Student: Which surface of the target, a putative quinol monooxygenase from Asaia, does this 68-residue minibinder cover?

Target: MRKRSDSGPSPKRRIFLSAKSCVSAIVTVADDHHSACCTLLRDIAVLARQDAGCLRFVVYEDRENRGRFAINEEWEDEVSLQHHLETDHVLKVFDEIGKLGGKIENMWCAIVE

Starting binder: SDAEELAFFLEEIRRQTRRYRAMLRASGADDSVAINNLLEFMRHRLRRLLEAFDVDATEDELDRFVFE

This is the structural model for those sequences.
Amino acid sequence: MRKRSDSGPSPKRRIFLSAKSCVSAIVTVADDHHSACCTLLRDIAVLARQDAGCLRFVVYEDRENRGRFAINEEWEDEVSLQHHLETDHVLKVFDEIGKLGGKIENMWCAIVE
Amino acid sequence: SDAEELAFFLEEIRRQTRRYRAMLRASGADDSVAINNLLEFMRHRLRRLLEAFDVDATEDELDRFVFE
């Protein structure tokens, strides 16, 4: 890993540390695992909303592709998001989705206003 | 300093990756799928962090950091 030769402070770092952090995720499991995944994601959303700095945590299931879920998150800042990512309930998502053979795709987002 | 902040966040990503891998192994999860989901997730976190600190890295360097 190499830092750029210019060593000035980066405006990106200030935005990264202090701005709202948004995440959009797609979780996909096989059709016959959709009920287990729905229960898991519902339970995780309840816990995630209690994590410090959580501004929004919403789970949707695709009506035309059963077992495909969208998760949209907003966090007060990157520190709040990082603390959330260190919780046992986030680990449980990786563990349980892995056991179901599911896929998790994340997007690190900015709000379009 | 920037170097100290970056080192802190890098160590947090590495510690969390090790913690999650250990718990997945202890649970008997299907290693290939669960591990891939975790590594993709941690690689994205690492890439975002490095961009914020103006650090260049190859995909091989990202993989080595996360996998270790």

Tutor: Its first two helices lie across the target's helical residues Phe16, Leu85 and Phe94 and strand residue Trp108, while a binder loop follows the target's N-terminal tail. All structures and changes in binding here are predictions, not measurements.

Student: The starting design is our reference. Binder loop residue Asp56 makes a backbone hydrogen bond with target Arg2. Would D56P help or hurt?

Tutor: Neither, in the prediction. Proline has no steady target contact, so that bond seems dispensable.

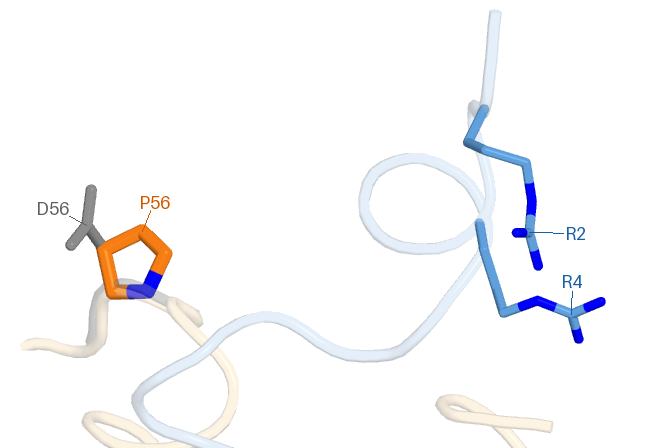
D56P near target Arg2 and Arg4, with the old side chain gray, the new one orange and target residues blue. These views use one predicted model apiece and draw its polar contacts as dashes; a bond that most other predictions lack is treated as absent in the text.

Student: Binder Gln16 touches target Leu85 and Glu86, Leu24 meets target Asp95, Leu38 grazes target Phe94, and Phe53 contacts target Lys3 and Arg13. With Q16H, L24V, L38A and F53K, should we expect improvement?

Tutor: No, expect a decline. No reliable pose emerges. Losing hydrophobic bulk may matter, but no single replacement can be blamed.

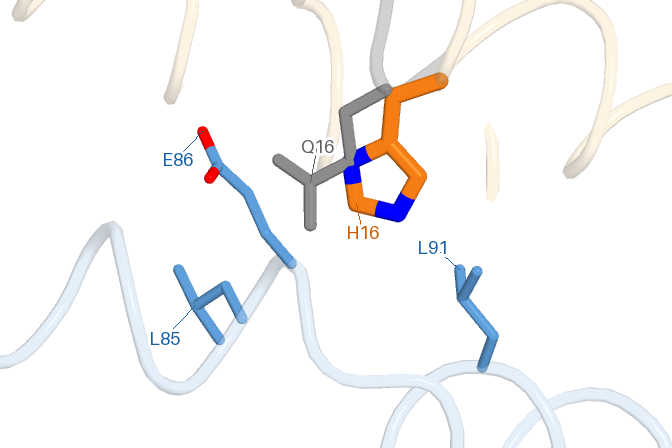
Q16H with target Leu85, Glu86 and Leu91.

Student: Val33, in the binder's second helix, rests on target Gly101. Does V33L bind less or more avidly?

Tutor: About equally, by prediction. Leucine also reaches target Gly102, apparently adding little.

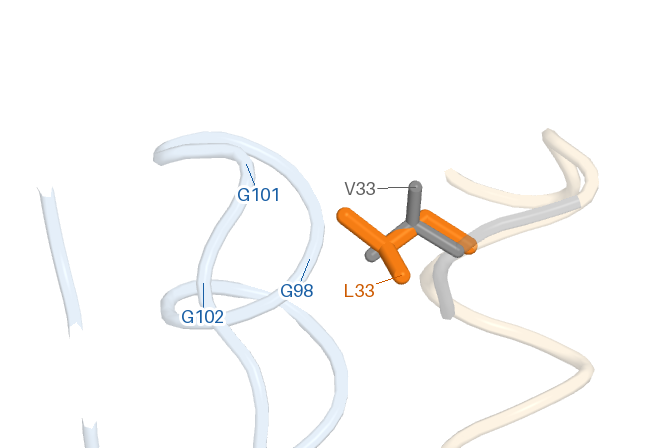
V33L with target Gly98, Gly101 and Gly102.

Student: In that helix, Arg48 lies against target Phe16 and Trp108 and forms a salt bridge with target Glu78. Does R48A improve or spoil binding?

Tutor: It greatly improves predicted binding and becomes the reference. Alanine keeps only the Trp108 contact, while binder Leu24 and Leu38 gain packing against target Phe94. Perhaps the smaller residue lets the helices settle better in this pose.

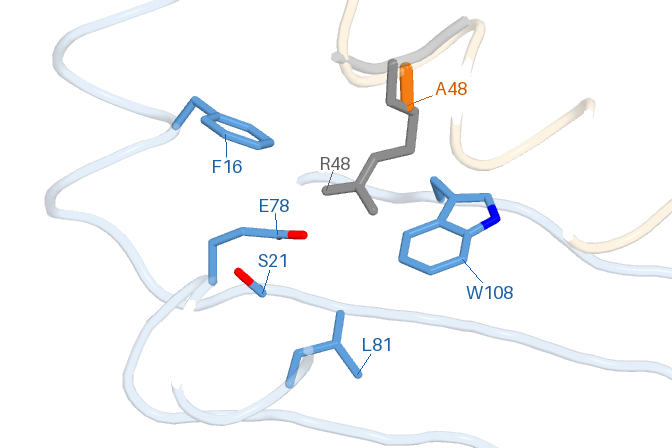
R48A with target Phe16, Glu78 and Trp108.

Student: Asp2, in the binder's first helix, forms a salt bridge with target Arg13. Would D2Q make the binder better?

Tutor: Probably not; it looks unchanged. Glutamine still touches Arg13, suggesting the charge contributes little.

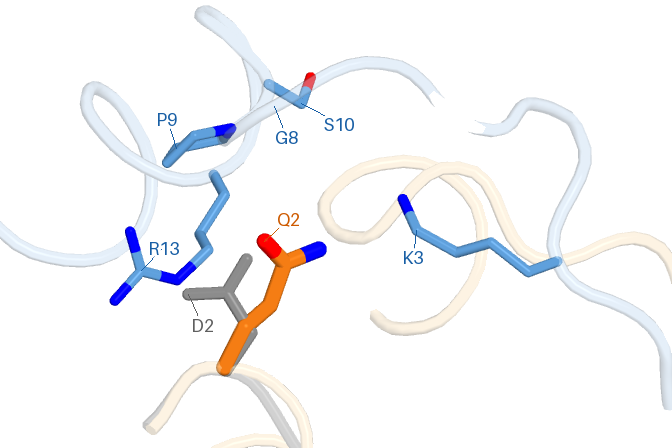
D2Q with target Lys3, Ser10 and Arg13.

Student: Binder Glu12 sits near another negative charge, target Glu86. Does E12K give the target a stronger partner?

Tutor: No, an equivalent one is predicted. Lysine pairs with Glu86 and touches target Gln82, but water may screen such charges.

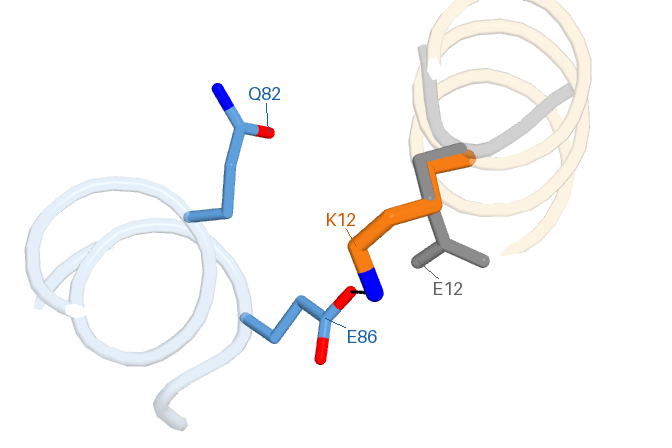
E12K with target Gln82 and Glu86.

Student: Binder Arg19 hydrogen-bonds to target Glu86's backbone, and Arg45 contacts target Gln82, Leu85 and Trp108. Binder Leu49 meets target Phe16, and Glu51 pairs with target Arg4 and Lys12. Would R19I, R45M, L49E and E51P together help or hurt?

Tutor: Hurt, badly, in the prediction, leaving no trustworthy pose. Lost polar partners, a charge beside Phe16 and a helix-breaking proline are all plausible causes.

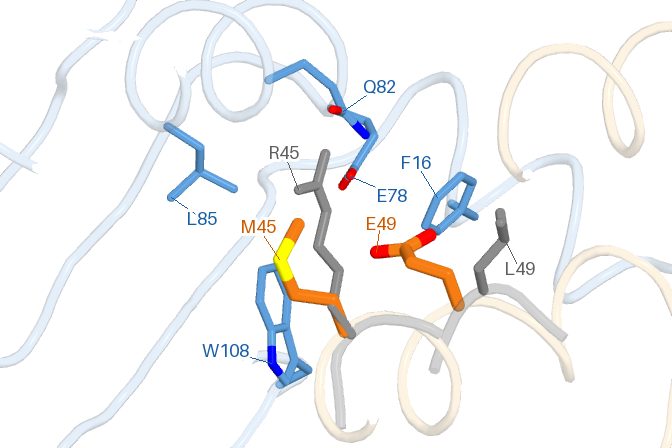
R45M and L49E laid onto the earlier design's pose, with target Phe16, Gln82, Leu85 and Trp108.

Student: Asn37, in the binder's second helix, touches target Phe94, Lys103 and Ile104 and hydrogen-bonds to the backbone of target Gly102 and Ile104. With N37F, should we expect improvement?

Tutor: Yes, improvement is expected, and this becomes the reference. The pose shifts, with phenylalanine against target Leu85, Phe94, Asn106 and Trp108, and binder Tyr20 hydrogen-bonding to target Gln82 and Glu86. Burying a ring on this largely hydrophobic patch probably outweighs the lost bonds.

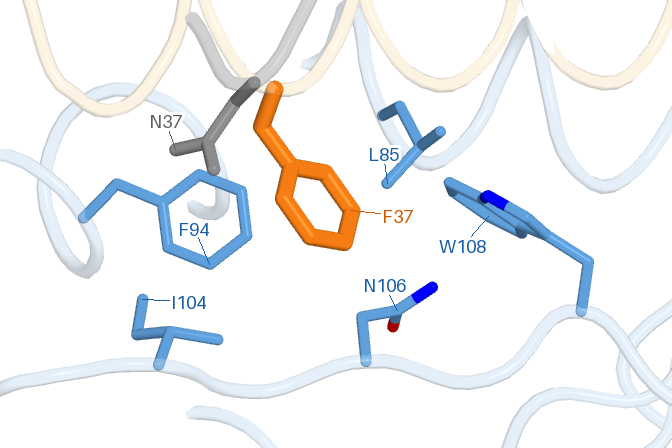
N37F, with the old binder laid onto the new pose, beside target Leu85, Phe94, Asn106 and Trp108.

Student: Nearby, binder Ala34 sits against target Leu91 and Phe94. Does A34G bind less or more avidly?

Tutor: More avidly, by prediction, so it is carried forward. Glycine only grazes them, but binder Val33 gains a backbone hydrogen bond to target Asp95. Removing the methyl may permit a closer approach, despite glycine's usual cost in a helix.

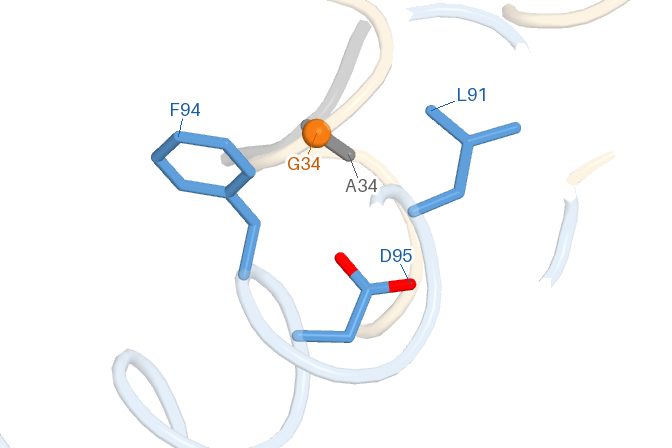
A34G with target Leu91, Phe94 and Asp95.

Student: Binder Phe8 has no lasting target contact. Does F8R improve or spoil binding?

Tutor: It seems to do neither in the model. Arginine also stays clear of the target.

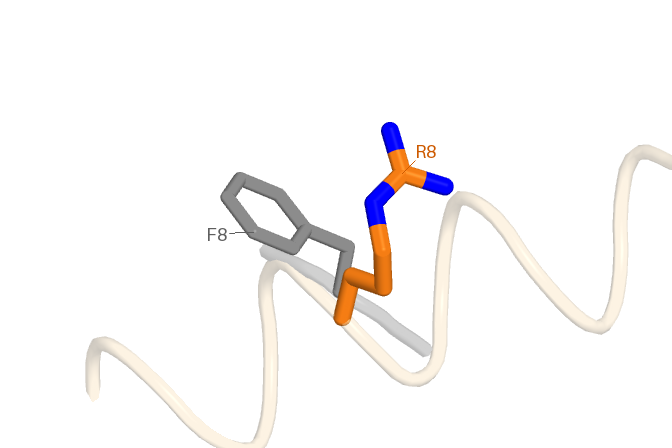
F8R, with no target residue close enough to draw.

Student: Binder Val33 contacts target Phe94 and Asp95, and Phe41 spans target Glu78, Leu81, Gln82, Leu85 and Trp108. Binder Leu49 meets target Phe16, and Val55 the target's first three residues. Would V33F, F41V, L49I and V55Q make the binder better?

Tutor: Probably not; it looks far worse. Binder Phe33 adds contacts and Ile49 keeps its partner, but Val41 retains only target Leu85 and Trp108, and Gln55 merely brushes the tail. Lost packing is a likely cause, though no replacement is isolated.

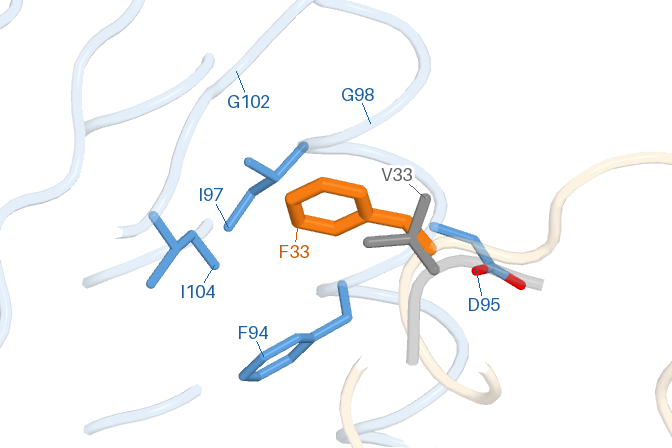
V33F with target Phe94, Asp95, Gly98 and Ile104.

Student: With binder Val33 now against target Phe94 and Asp95, does V33L alone make a stronger partner?

Tutor: No, a computed equivalent. Leucine touches target Phe94 and Ile104 but loses the Asp95 backbone bond, possibly an even trade.

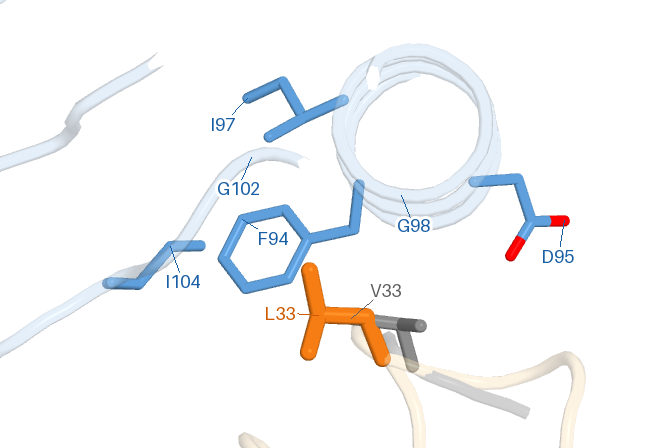
V33L with target Phe94, Asp95 and Ile104.

Student: Met42, in the binder's second helix, leans on target Gln82. Would M42L help or hurt?

Tutor: Neither, as modelled. Leucine hardly reaches Gln82, so that contact appears minor.

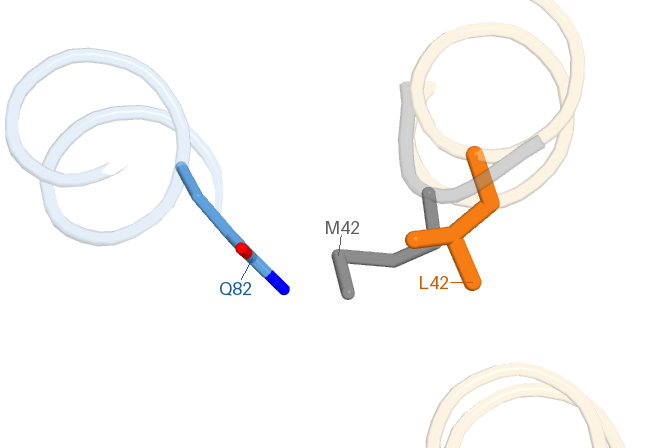
M42L with target Gln82.

Student: Binder Asp30 has no steady target partner. Binder Phe53 contacts target Lys3 and Arg13, Asp54 bonds to target Arg4 through backbone and side chain, and Phe65 touches target Met1. With D30P, F53L, D54F and F65N, should we expect improvement?

Tutor: No, expect a decline. Of the four, only Phe54 even brushes the target, at Ser10, and binder Leu50 and Val55 lose target Met1. Together they probably loosen the hold on the tail.

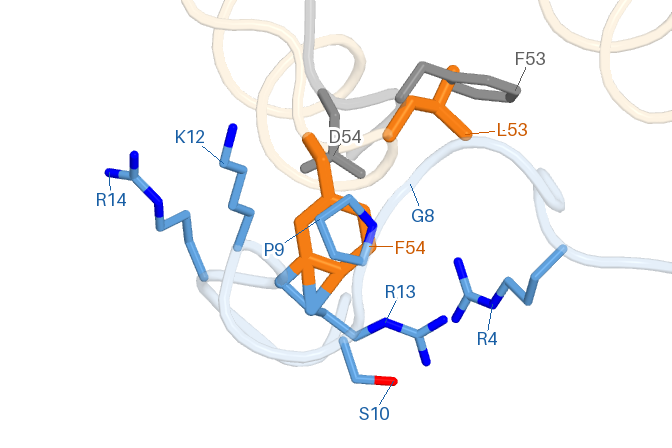
D54F and F53L with target Arg4, Ser10 and Arg13.

Student: Binder Asp56 now pairs with target Arg4 as well as Arg2's backbone. Does D56E bind less or more avidly?

Tutor: Equally, by prediction. Glutamate holds neither contact; as with proline, the loss seems affordable.

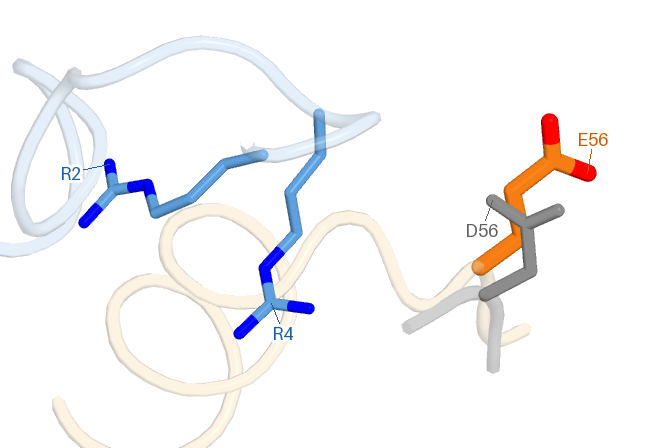
D56E with target Arg2 and Arg4.

Student: Binder Phe9 touches target Leu17, Ala29 has no steady partner, Val33 contacts target Phe94 and Asp95, and Met42 meets target Gln82. Do F9R, A29D, V33L and M42L together improve or spoil binding?

Tutor: They improve predicted binding, giving a new reference. Binder Arg9 keeps target Leu17, Leu33 covers target Phe94, Ile97 and Gly98, and Leu42 grazes target Gln82. Binder Arg45 and Glu51 gain salt bridges to target Glu78 and Arg4, yet Asp29 sits near the like-charged target Asp95. V33L and M42L were each neutral alone, and the contacts don't settle the cause.

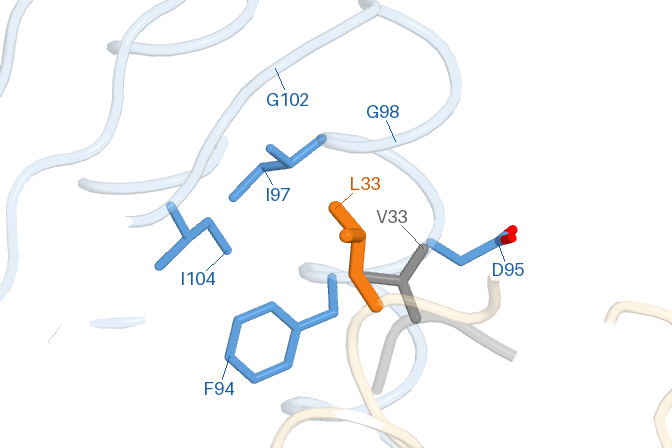
V33L with target Phe94, Ile97 and Gly98.

Student: Binder Asp54 has a backbone bond and salt bridge with target Arg4, plus a hydrogen bond to target Ser7. Would D54T make the binder better?

Tutor: Probably not; it looks unchanged. Threonine keeps the backbone bond and touches Arg4, which may be enough.

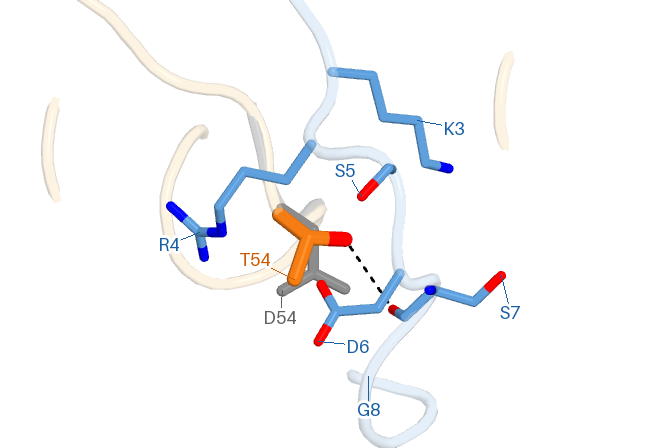
D54T with target Arg4 and Ser7.

Student: Binder Ala48 now rests on target Phe16. Does A48R, restoring the arginine, make a stronger partner?

Tutor: No, a predicted equivalent. Arginine regains target Glu78 without packing on Phe16. Alanine's earlier advantage evidently depends on context; the shifted pose may accommodate either.

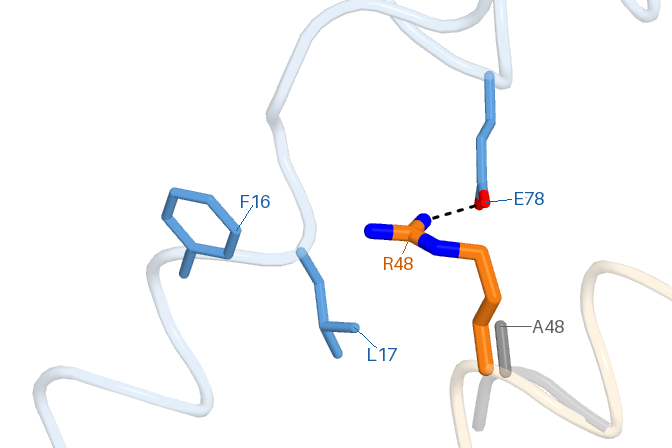
A48R with target Phe16, Leu17 and Glu78.

Student: Binder Leu49 also lies against target Phe16. Would L49F help or hurt?

Tutor: Neither, in the prediction. The ring scarcely touches Phe16, so its bulk apparently adds no useful packing.

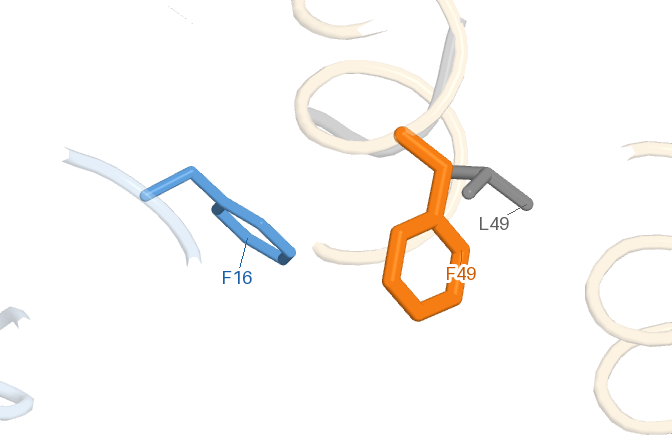
L49F with target Phe16.

Student: Which design comes out best overall?

Tutor: The one carrying R48A, N37F, A34G, F9R, A29D, V33L and M42L. It is predicted to bind far better than the start, with a confidently modelled interface.

Best binder: SDAEELAFRLEEIRRQTRRYRAMLRASGDDDSLGINFLLEFLRHRLRALLEAFDVDATEDELDRFVFE

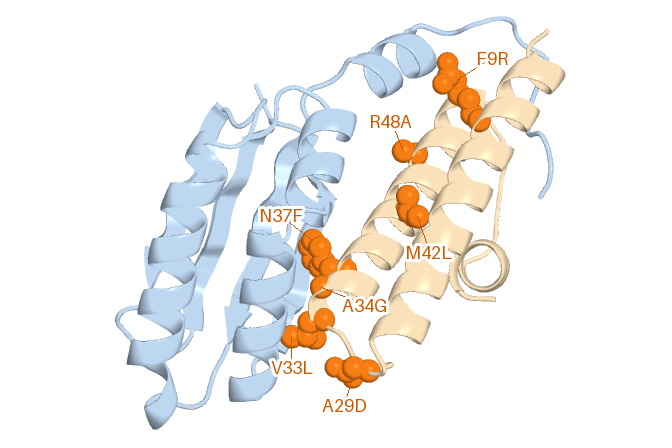
The final complex, with the target pale blue, the binder pale orange and side chains that differ from the start as orange spheres.

Student: What does this target want from a binder?

Tutor: The predictions favor a hydrophobic face on the second helix, with aromatic rings at binder positions 37 and 41 covering target Leu85, Phe94 and Trp108. Only 37 has single-replacement support. They favor glycine at binder position 34, and alanine at 48, though that advantage fades in the later design. Valine or leucine suits binder position 33, and leucine suffices at 49, beside target Phe16.

Around that core, the best model keeps polar groups at binder positions 16, 19, 20 and 45, facing target Glu78, Gln82 and Glu86, while binder residues 53 to 56 hold the tail, partly through backbone bonds. Single charge changes at binder positions 2, 12, 54 and 56 make little predicted difference.

The predictions discourage combinations that shrink hydrophobic interface residues, strip the tail contacts, or put proline in the second helix and a charge at binder position 49. Those warnings come from grouped replacements, so each individual cost remains uncertain.